# Side-chain variation in a minibinder against a DUF86 domain-containing protein

The target was a DUF86 domain-containing protein, possibly represented by a single domain. Its site was a surface of helices and loops that mixed nonpolar and charged side chains. The binder was a helical design of 94 residues.

Target sequence: MSKDQFRYLKDIKKAILSIESFVEGMNFEEFNNDDKTTSAVIRKLEIIGEATKSISNTIRDKYSQIPWKEMAGMRDRLIHGYSEVDFNLVWETIQKKLTELKSEIQKILDEEKEVA

Starting binder sequence: SRRRRRRRRRTRFQVDLILFQFRFGLLALRSGDPARAERAIREIAQLVRTVERSNYPDDVKRRVLDEMIGSVREVDAANGTNFADRVLAAARAR

In silico complex, binder last:
């Protein structure tokens, strides 16, 4: 795996960690009413989408259990104010699935070797 | 037509989040772990309800529902299970 591919995977992991930190200790009502936090989360989802667009088909095919297509689509779709976004869906994604995605990304980072 | 364009972008983002969650539900169904499968059936049923109750265009609803249920049926075919029927029953129960 190339140095750039390794970096993109690390960027995805860092964005997930940031989202987890941003929402730490909140419930949905607090999240939904906190403009600063919702904006920051949306930006991190866009970063995940942008990094995913740069992940090679070789990596995507090898780790096809990860929803690469859905992740990559996030960047182009997150352009508007959060009042038009269903933040309940965003919250459910954060609470239910981001930890699992982080674990899957970490497995790739552990299994693959950087090409020198 | 700018209003229609904005609505389509919002719909696609929400569909991507639904399918993102769904793909992890599929992993749970494939796992062979009964407790993970039971939780996945409930979660996928909720995603089906979310799509059915949405104001998404009818072609989008049909495409997303076909993708989700078709994928569960592929798991059923491989494993000899009936998860798709259970998901649909749960989504349409009160």
């Amino acid at each position: 795996m190339s140095k750039d591919q390794f970096r993109y995977l690390k960027d995805i992991k860092k964005a997930i960690l940031s989202i987890e930190s941003f929402v730490e200790g909140m419930n949905f009502e607090e999240f939904n009413n906190d403009d600063k936090t919702t904006s920051a989360v949306i930006r991190k989802l866009e970063i995940i989408g942008e990094a995913t667009k740069s992940i090679s088909n070789t990596i995507r095919d090898k780790y096809s259990q990860i929803p690469w297509k859905e992740m990559a689509g996030m960047r182009d779709r997150l352009i508007h104010g959060y009042s038009e976004v269903d933040f309940n869906l965003v919250w459910e994604t954060i609470q239910k699935k981001l930890t699992e995605l982080k674990s899957e990304i970490q497995k790739i980072l552990d299994e693959e070797k950087e090409v020198a | 037509s700018r209003r229609r364009r904005r609505r389509r972008r919002r719909t696609r983002f929400q569909v991507d989040l639904i399918l993102f969650q769904f793909r992890f539900g599929l992993l749970a169904l494939r796992s062979g772990d009964p407790a993970r499968a039971e939780r996945a059936i409930r979660e996928i049923a909720q995603l089906v309800r979310t799509v059915e109750r949405s104001n998404y265009p009818d072609d989008v609803k049909r495409r997303v529902l076909d993708e989700m249920i078709g994928s569960v049926r592929e798991v059923d075919a491989a494993n000899g299970t009936n998860f798709a029927d259970r998901v649909l029953a749960a989504a349409r129960a009160r």

All structures and effects on binding were computed, and none was measured. Each variant was made by mutating the current lead, which at first was the starting binder.

## The contact face of binder helix 1

The binder bearing Phe13 to Ile was predicted to stick to the target far worse than the starting design. Phe13 had rested against target Arg77, Leu78, Val85 and Val90, whereas the variant could not be placed reliably. Isoleucine is also nonpolar, so the size or flat shape of the ring probably mattered.

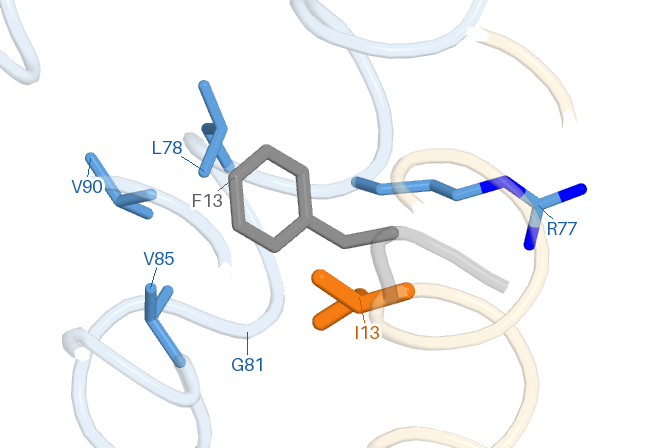
Phe13 to Ile, with the old side chain in gray, the new one in orange, and target residues including Arg77, Leu78, Val85 and Val90 in blue. Dashes in these pictures mark polar contacts in a single prediction; some don't hold up in repeat predictions, and the text doesn't count them.

Carrying Gln14 to Arg and Gln21 to Leu, the binder was expected to attach much less firmly. Gln14 had touched target Asp86 and Leu89, and Gln21 had hydrogen-bonded to target Thr93. Leucine cannot make that side-chain bond, but no dependable complex emerged and the two effects could not be separated.

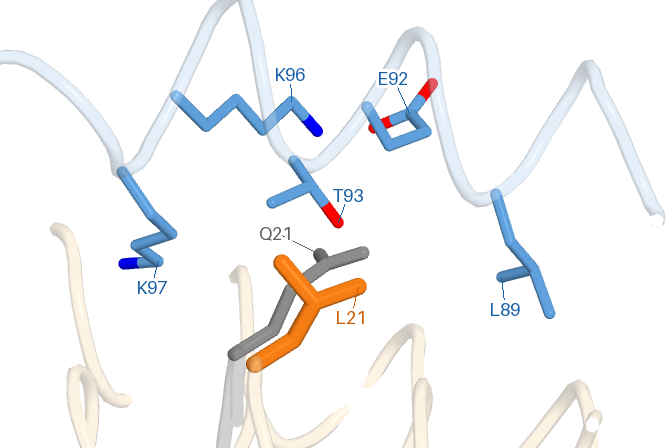
Gln21 to Leu beside target Glu92, Thr93 and Lys97.

In the modelled complex, Asp16 to Ser with Phe24 to Leu was a strongly affinity-enhancing change. Position 16 exchanged a salt bridge to target Arg77 for a hydrogen bond to the backbone of target Gly73. Leu24 still met target Pro67 and Lys97, though not Glu100 or Leu101. Binder Arg12 also moved away from the like-charged target Arg77, while binder Phe13 and Leu17 reached target Ile42 and Met74, respectively. The smaller side chains may have let the helix settle more snugly. Both mutations were carried forward in the current lead.

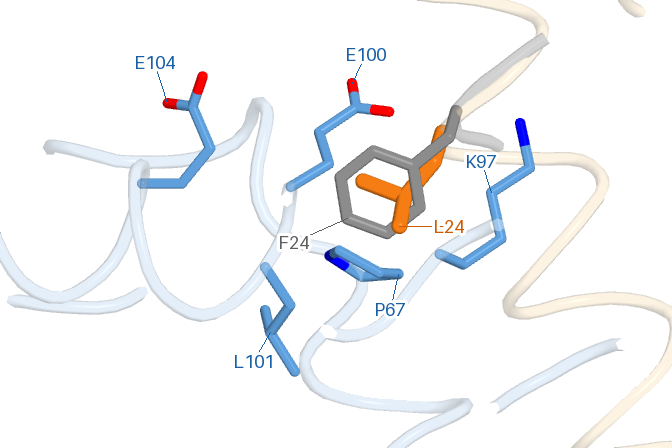
Phe24 to Leu with target Pro67, Lys97, Glu100 and Leu101.

In the mutant combining Gln21 to Leu and Leu27 to Asn, predicted binding was greatly diminished. The current lead had a hydrogen bond from Gln21 to target Thr93 and a contact between Leu27 and target Gln65, while the variant had no trustworthy bound arrangement. This repeated loss with Leu21 cast suspicion on that mutation without isolating it.

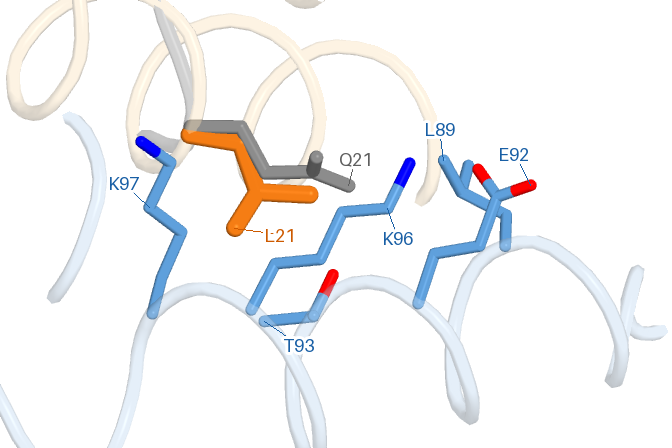
Gln21 to Leu, overlaid on the earlier design's pose, near target Thr93, Lys96 and Lys97.

Following Arg9 to Met and Phe13 to Lys, the binder was expected to bind far less tightly. Arg9 had touched target Leu78, and Phe13 had by then shifted among target Ile42, Met74, Asp76 and Ile79. The variant's placement was uncertain, but a charged amine would plausibly fit poorly in that largely nonpolar setting.

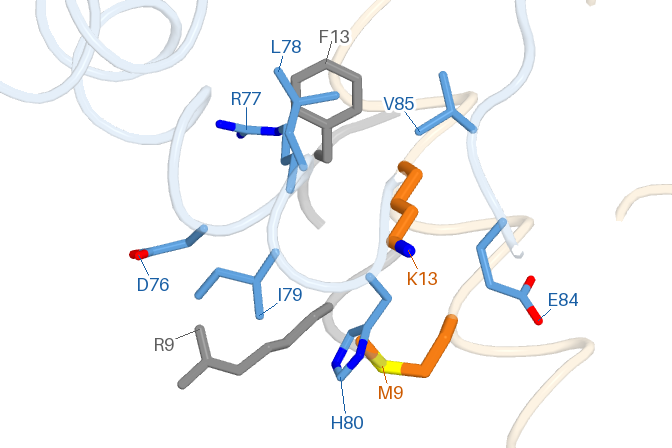
Phe13 to Lys and Arg9 to Met near target Asp76, Leu78, Ile79 and His80.

The variant bearing Arg23 to His and Leu24 to Thr was predicted to stick about as well as the current lead. His23 kept the contact with target Pro67, left Glu70 and hydrogen-bonded to the backbone of Gln65. Thr24 left target Pro67 but hydrogen-bonded to Lys97. New polar bonds may have offset the lost packing, and neither mutation was retained.

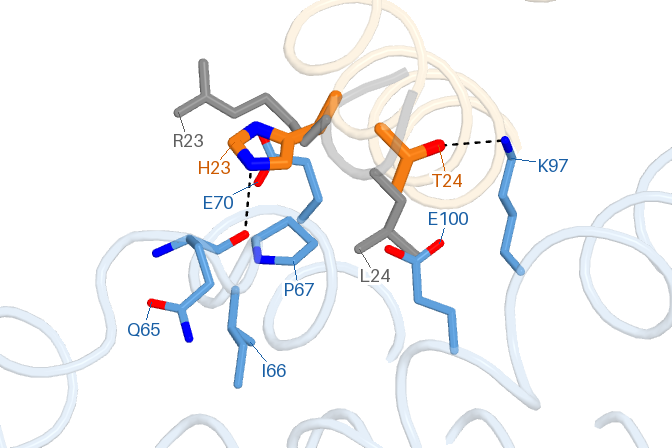
Arg23 to His and Leu24 to Thr with target Gln65, Pro67, Glu70 and Lys97.

## Binder helices 1 and 2 around target Lys97 and Gly73

Carrying Arg36 to Asn and Glu43 to Thr, both in helix 2, the binder was expected to attach less firmly. Arg36 had formed a salt bridge with target Glu100, and Glu43 another with target Lys97. Asn36 made no lasting contact, and Thr43 only grazed target Lys96. Charge pairing from this helix therefore seemed useful, although the share of each bridge was unknown.

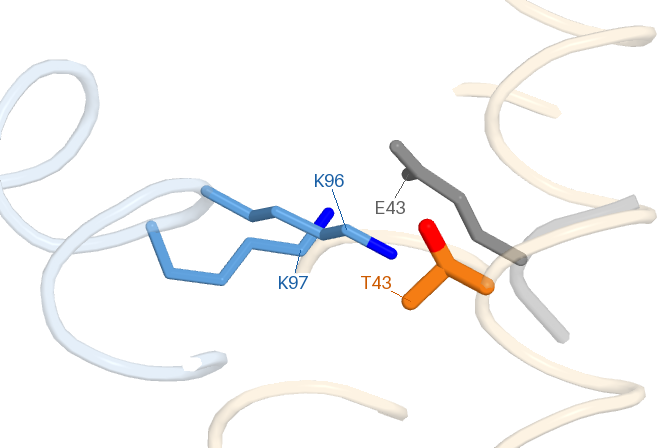
Glu43 to Thr beside target Lys96 and Lys97.

For the computed complex, Phe13 to Arg with Gln21 to Lys was a strongly affinity-reducing change. Positive charges replaced both the ring that met target Ile42 and Met74 and the amide that bonded to target Thr93. No reliable geometry resulted, so lost nonpolar packing and repulsion from target Lys97 remained only possible causes.

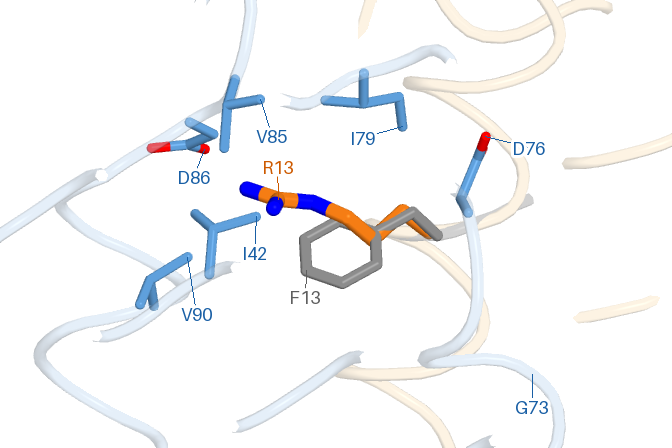
Phe13 to Arg, overlaid on the earlier design's pose, among target Ile42, Asp76, Ile79 and Val85.

The mutant with Ser16 to Arg and Gln21 to Lys showed sharply diminished binding in the prediction. The original side chains had hydrogen-bonded to target Gly73 and Thr93, respectively, and the variant could not be positioned with confidence. Arginine may have been too bulky so near the target backbone, though Lys21 could also have been responsible.

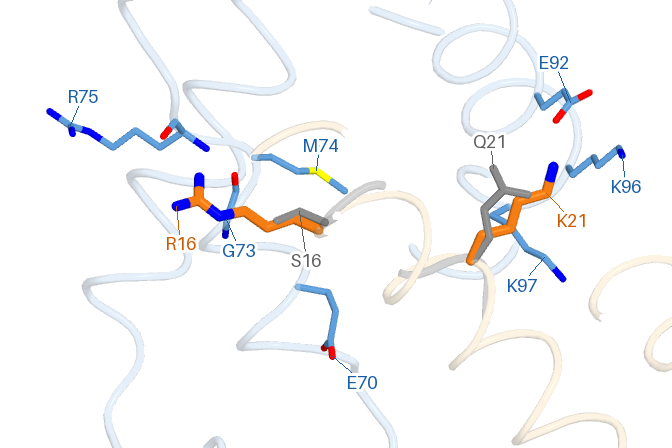
Gln21 to Lys and Ser16 to Arg, overlaid on the earlier design's pose, with target Gly73, Met74, Glu92 and Lys97.

Following Gly25 to Asp in helix 1, the binder was predicted to bind more tightly. Glycine had scarcely reached target Lys97, whereas aspartate formed a salt bridge with it. No other contacts changed, which made the added charge pair the likely source of the gain. This variant became the current lead.

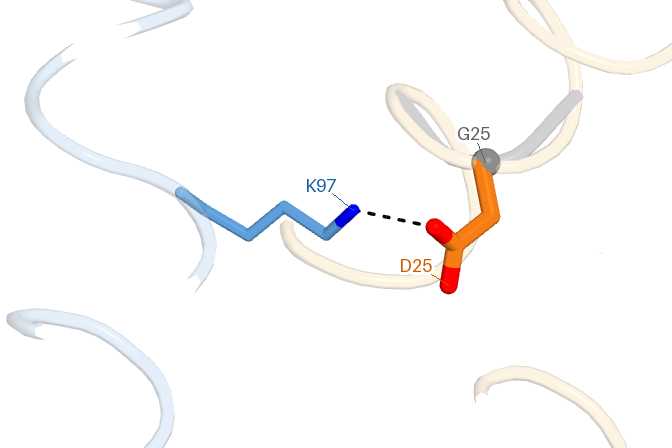
Gly25 to Asp next to target Lys97.

## The nonpolar center and neighboring target loops

The binder bearing Phe20 to Trp was predicted to stick far worse than the current lead. Phe20, in helix 1, had nestled among target Pro67, Met71, Met74, Thr93, Lys97, Leu98 and Leu101. Tryptophan kept these neighbors except Lys97 and added target Leu45. However, binder Phe13 lost target Ile42, and binder Gln14 lost its hydrogen bond to the backbone of target Asp86. The larger ring may have displaced the rest of the helix.

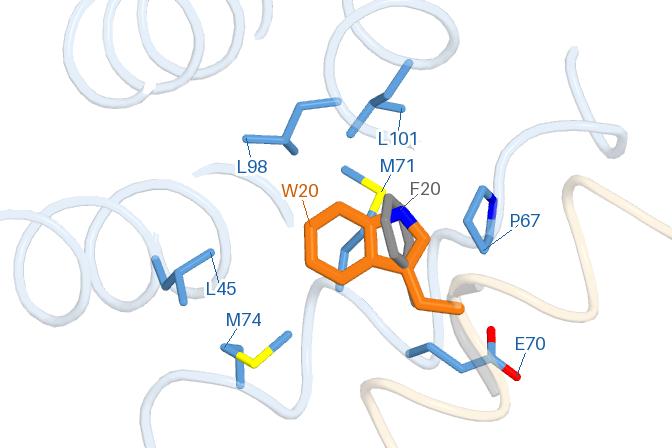
Phe20 to Trp among target Leu45, Pro67, Met71, Met74 and Leu101.

Carrying Phe13 to Ser, the binder was expected to attach much less firmly. The ring had lain against target Ile42, Leu45 and Met74, but serine touched only Arg77, and the bond from binder Gln14 to target Asp86 disappeared. A small polar side chain apparently could not cover this nonpolar patch.

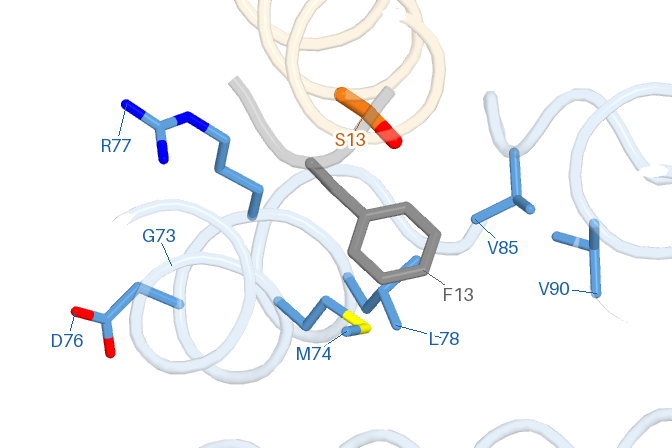
Phe13 to Ser with target Met74, Arg77 and Leu78.

In the modelled complex, Arg10 to Gly with Gln14 to Lys reduced affinity substantially. Gly10 gave up the salt bridge to target Glu84 and the contact with Leu78. Lys14 lay against target Asp86 and Leu89 but lacked glutamine's hydrogen bond to the Asp86 backbone. Either loss could have contributed, as could glycine's tendency to loosen a helix.

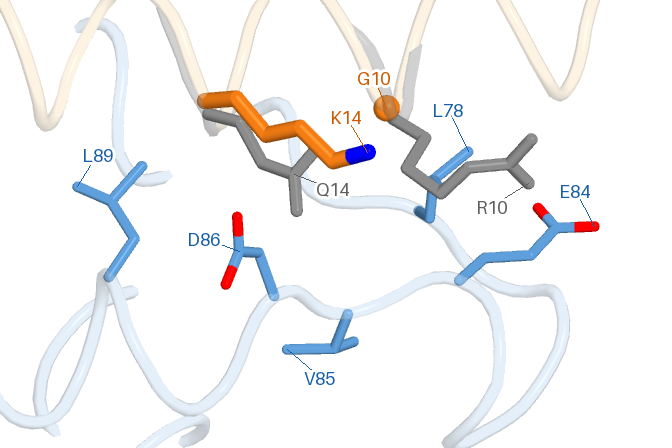
Gln14 to Lys and Arg10 to Gly near target Leu78, Glu84, Asp86 and Leu89.

For the Leu17 to Pro mutant, computed binding was severely diminished. Leu17 had covered target Met74, Leu89 and Val90, and no credible complex was found for the variant. Proline lacks the backbone amide hydrogen that a helix relies on, so it probably distorted helix 1 as well as removing packing.

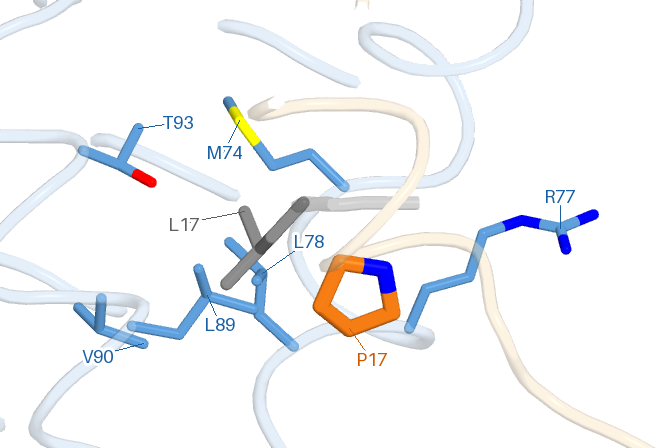
Leu17 to Pro with target Met74, Leu89, Val90 and Thr93.

After Arg10 to Thr and Phe20 to Arg, the binder was expected to bind far less tightly. The mutations removed the salt-bridge partner of target Glu84 and the ring seated among target Met71, Met74, Leu98 and Leu101. Burying a charge there would likely be costly, but the variant's position was unresolved and neither mutation was tested alone.

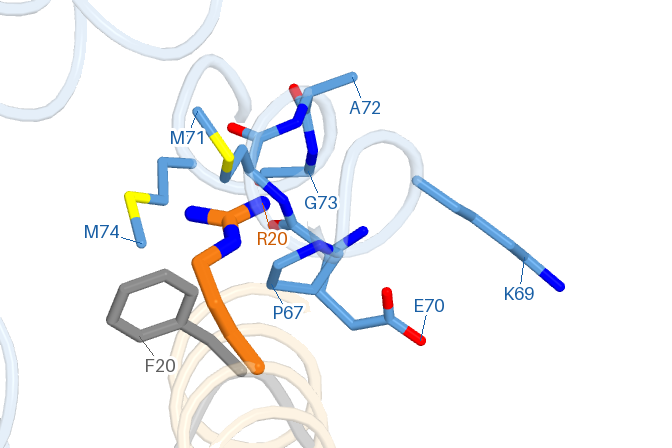
Phe20 to Arg, overlaid on the earlier design's pose, near target Pro67, Glu70, Met71 and Met74.

## The flanks and ends of the helix 1 contact face

The variant bearing Ser16 to Thr was predicted to stick about as well as the current lead. Threonine kept serine's contact with target Gly73 and added Glu70, while small gains and losses occurred elsewhere. The position seemed to tolerate either small hydroxyl side chain, and serine stayed in place.

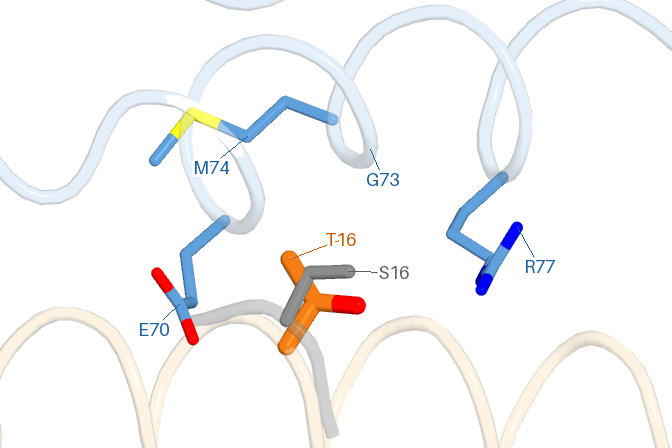
Ser16 to Thr beside target Glu70 and Gly73.

Carrying Ile18 to Met, the binder was expected to attach far less firmly. Both side chains touched target Leu89, and the only other difference was a new contact between binder Leu17 and target Thr93. The contacts did not explain so large a loss.

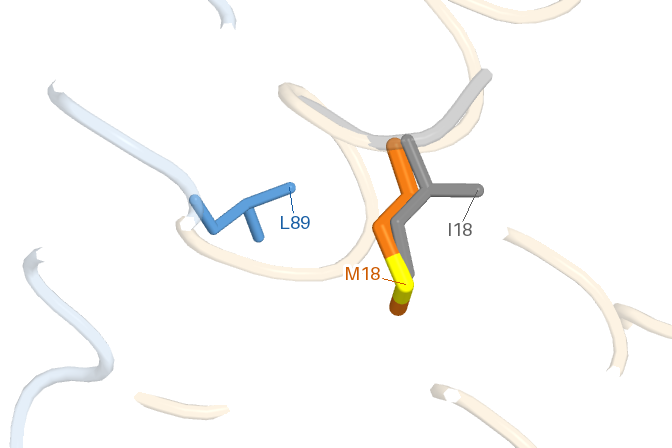
Ile18 to Met next to target Leu89.

For the computed complex, Leu27 to Lys with Arg36 to Lys was an affinity-enhancing change. Leu27 had leaned on target Gln65, whereas Lys27 formed salt bridges with target Glu100 and Glu104. In helix 2, position 36 went from a by then marginal contact with target Glu100 to no steady contact, and binder Glu43 gained target Lys96. The new salt bridges were a plausible cause, although Lys27 was not tested alone. Both mutations entered the current lead.

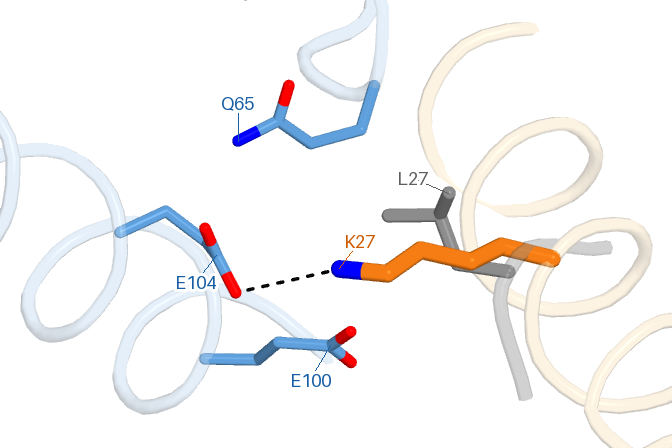
Leu27 to Lys with target Gln65, Glu100 and Glu104.

In the mutant with Phe13 to Arg alone, predicted binding was greatly diminished. Phenylalanine had contacted target Leu45, Met74 and Leu78, while arginine lay along target Asp76, Arg77, Leu78 and Val85. Binder Gln14 and Ser16 also lost their hydrogen bonds to the target backbone. Contact with the loops apparently could not replace the ring's nonpolar packing.

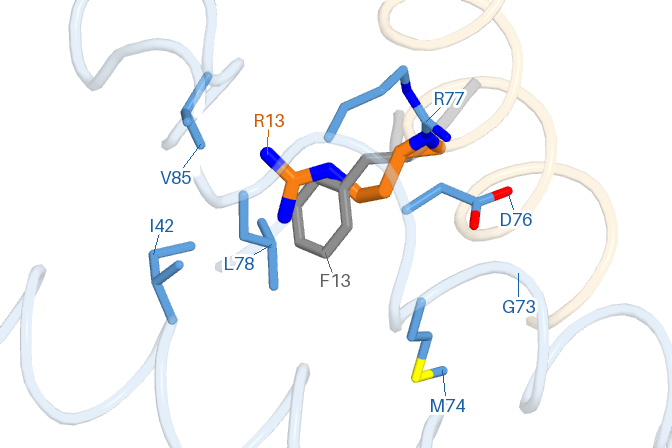
Phe13 to Arg among target Met74, Asp76, Arg77, Leu78 and Val85.

## The interface as a whole

The best design carried Asp16 to Ser, Phe24 to Leu, Gly25 to Asp, Leu27 to Lys and Arg36 to Lys. It was predicted to bind far better than the starting binder, and its interface was modelled with confidence.

Final binder sequence: SRRRRRRRRRTRFQVSLILFQFRLDLKALRSGDPAKAERAIREIAQLVRTVERSNYPDDVKRRVLDEMIGSVREVDAANGTNFADRVLAAARAR

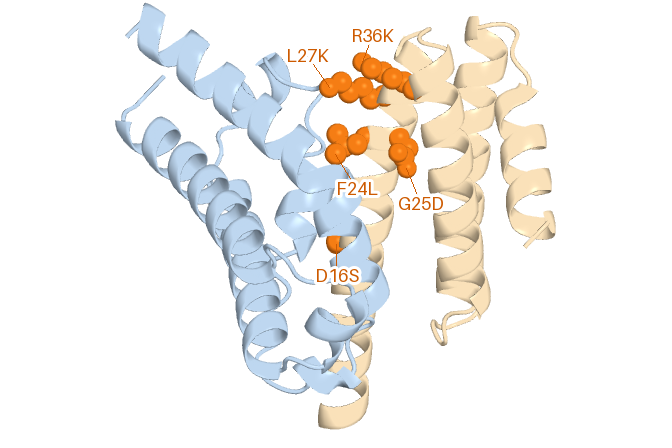
The final complex, with the target in pale blue, the binder in pale orange and the side chains that differ from the start as orange spheres.

The predictions favored a helix with a closely fitted nonpolar face. Binder Phe13 met target Leu45, Met74 and Leu78, binder Leu17 and Ile18 covered target Leu89, and binder Phe20 sat among target Pro67, Met71, Met74 and Leu101. Leucine at binder position 24 was favored together with serine at 16, where threonine served about equally well beside target Gly73. Binder Gln14 and Gln21 supplied hydrogen bonds to target Asp86 and Thr93, and every variant replacing either fared far worse, though always with a second mutation present.

Around this face, the predictions favored complementary charges: binder Asp25 and Glu43 toward target Lys97, binder Lys27 toward target Glu100 and Glu104, and binder Arg10 toward target Glu84. Of these, only Asp25 was tested in isolation. They argued against small or charged residues at binder position 13, proline within the contact helix, and probably a charge at 20. Even nonpolar replacements were disfavored in the cases of isoleucine at 13, methionine at 18 and tryptophan at 20, suggesting that this site needed a matching shape as well as a hydrophobic surface.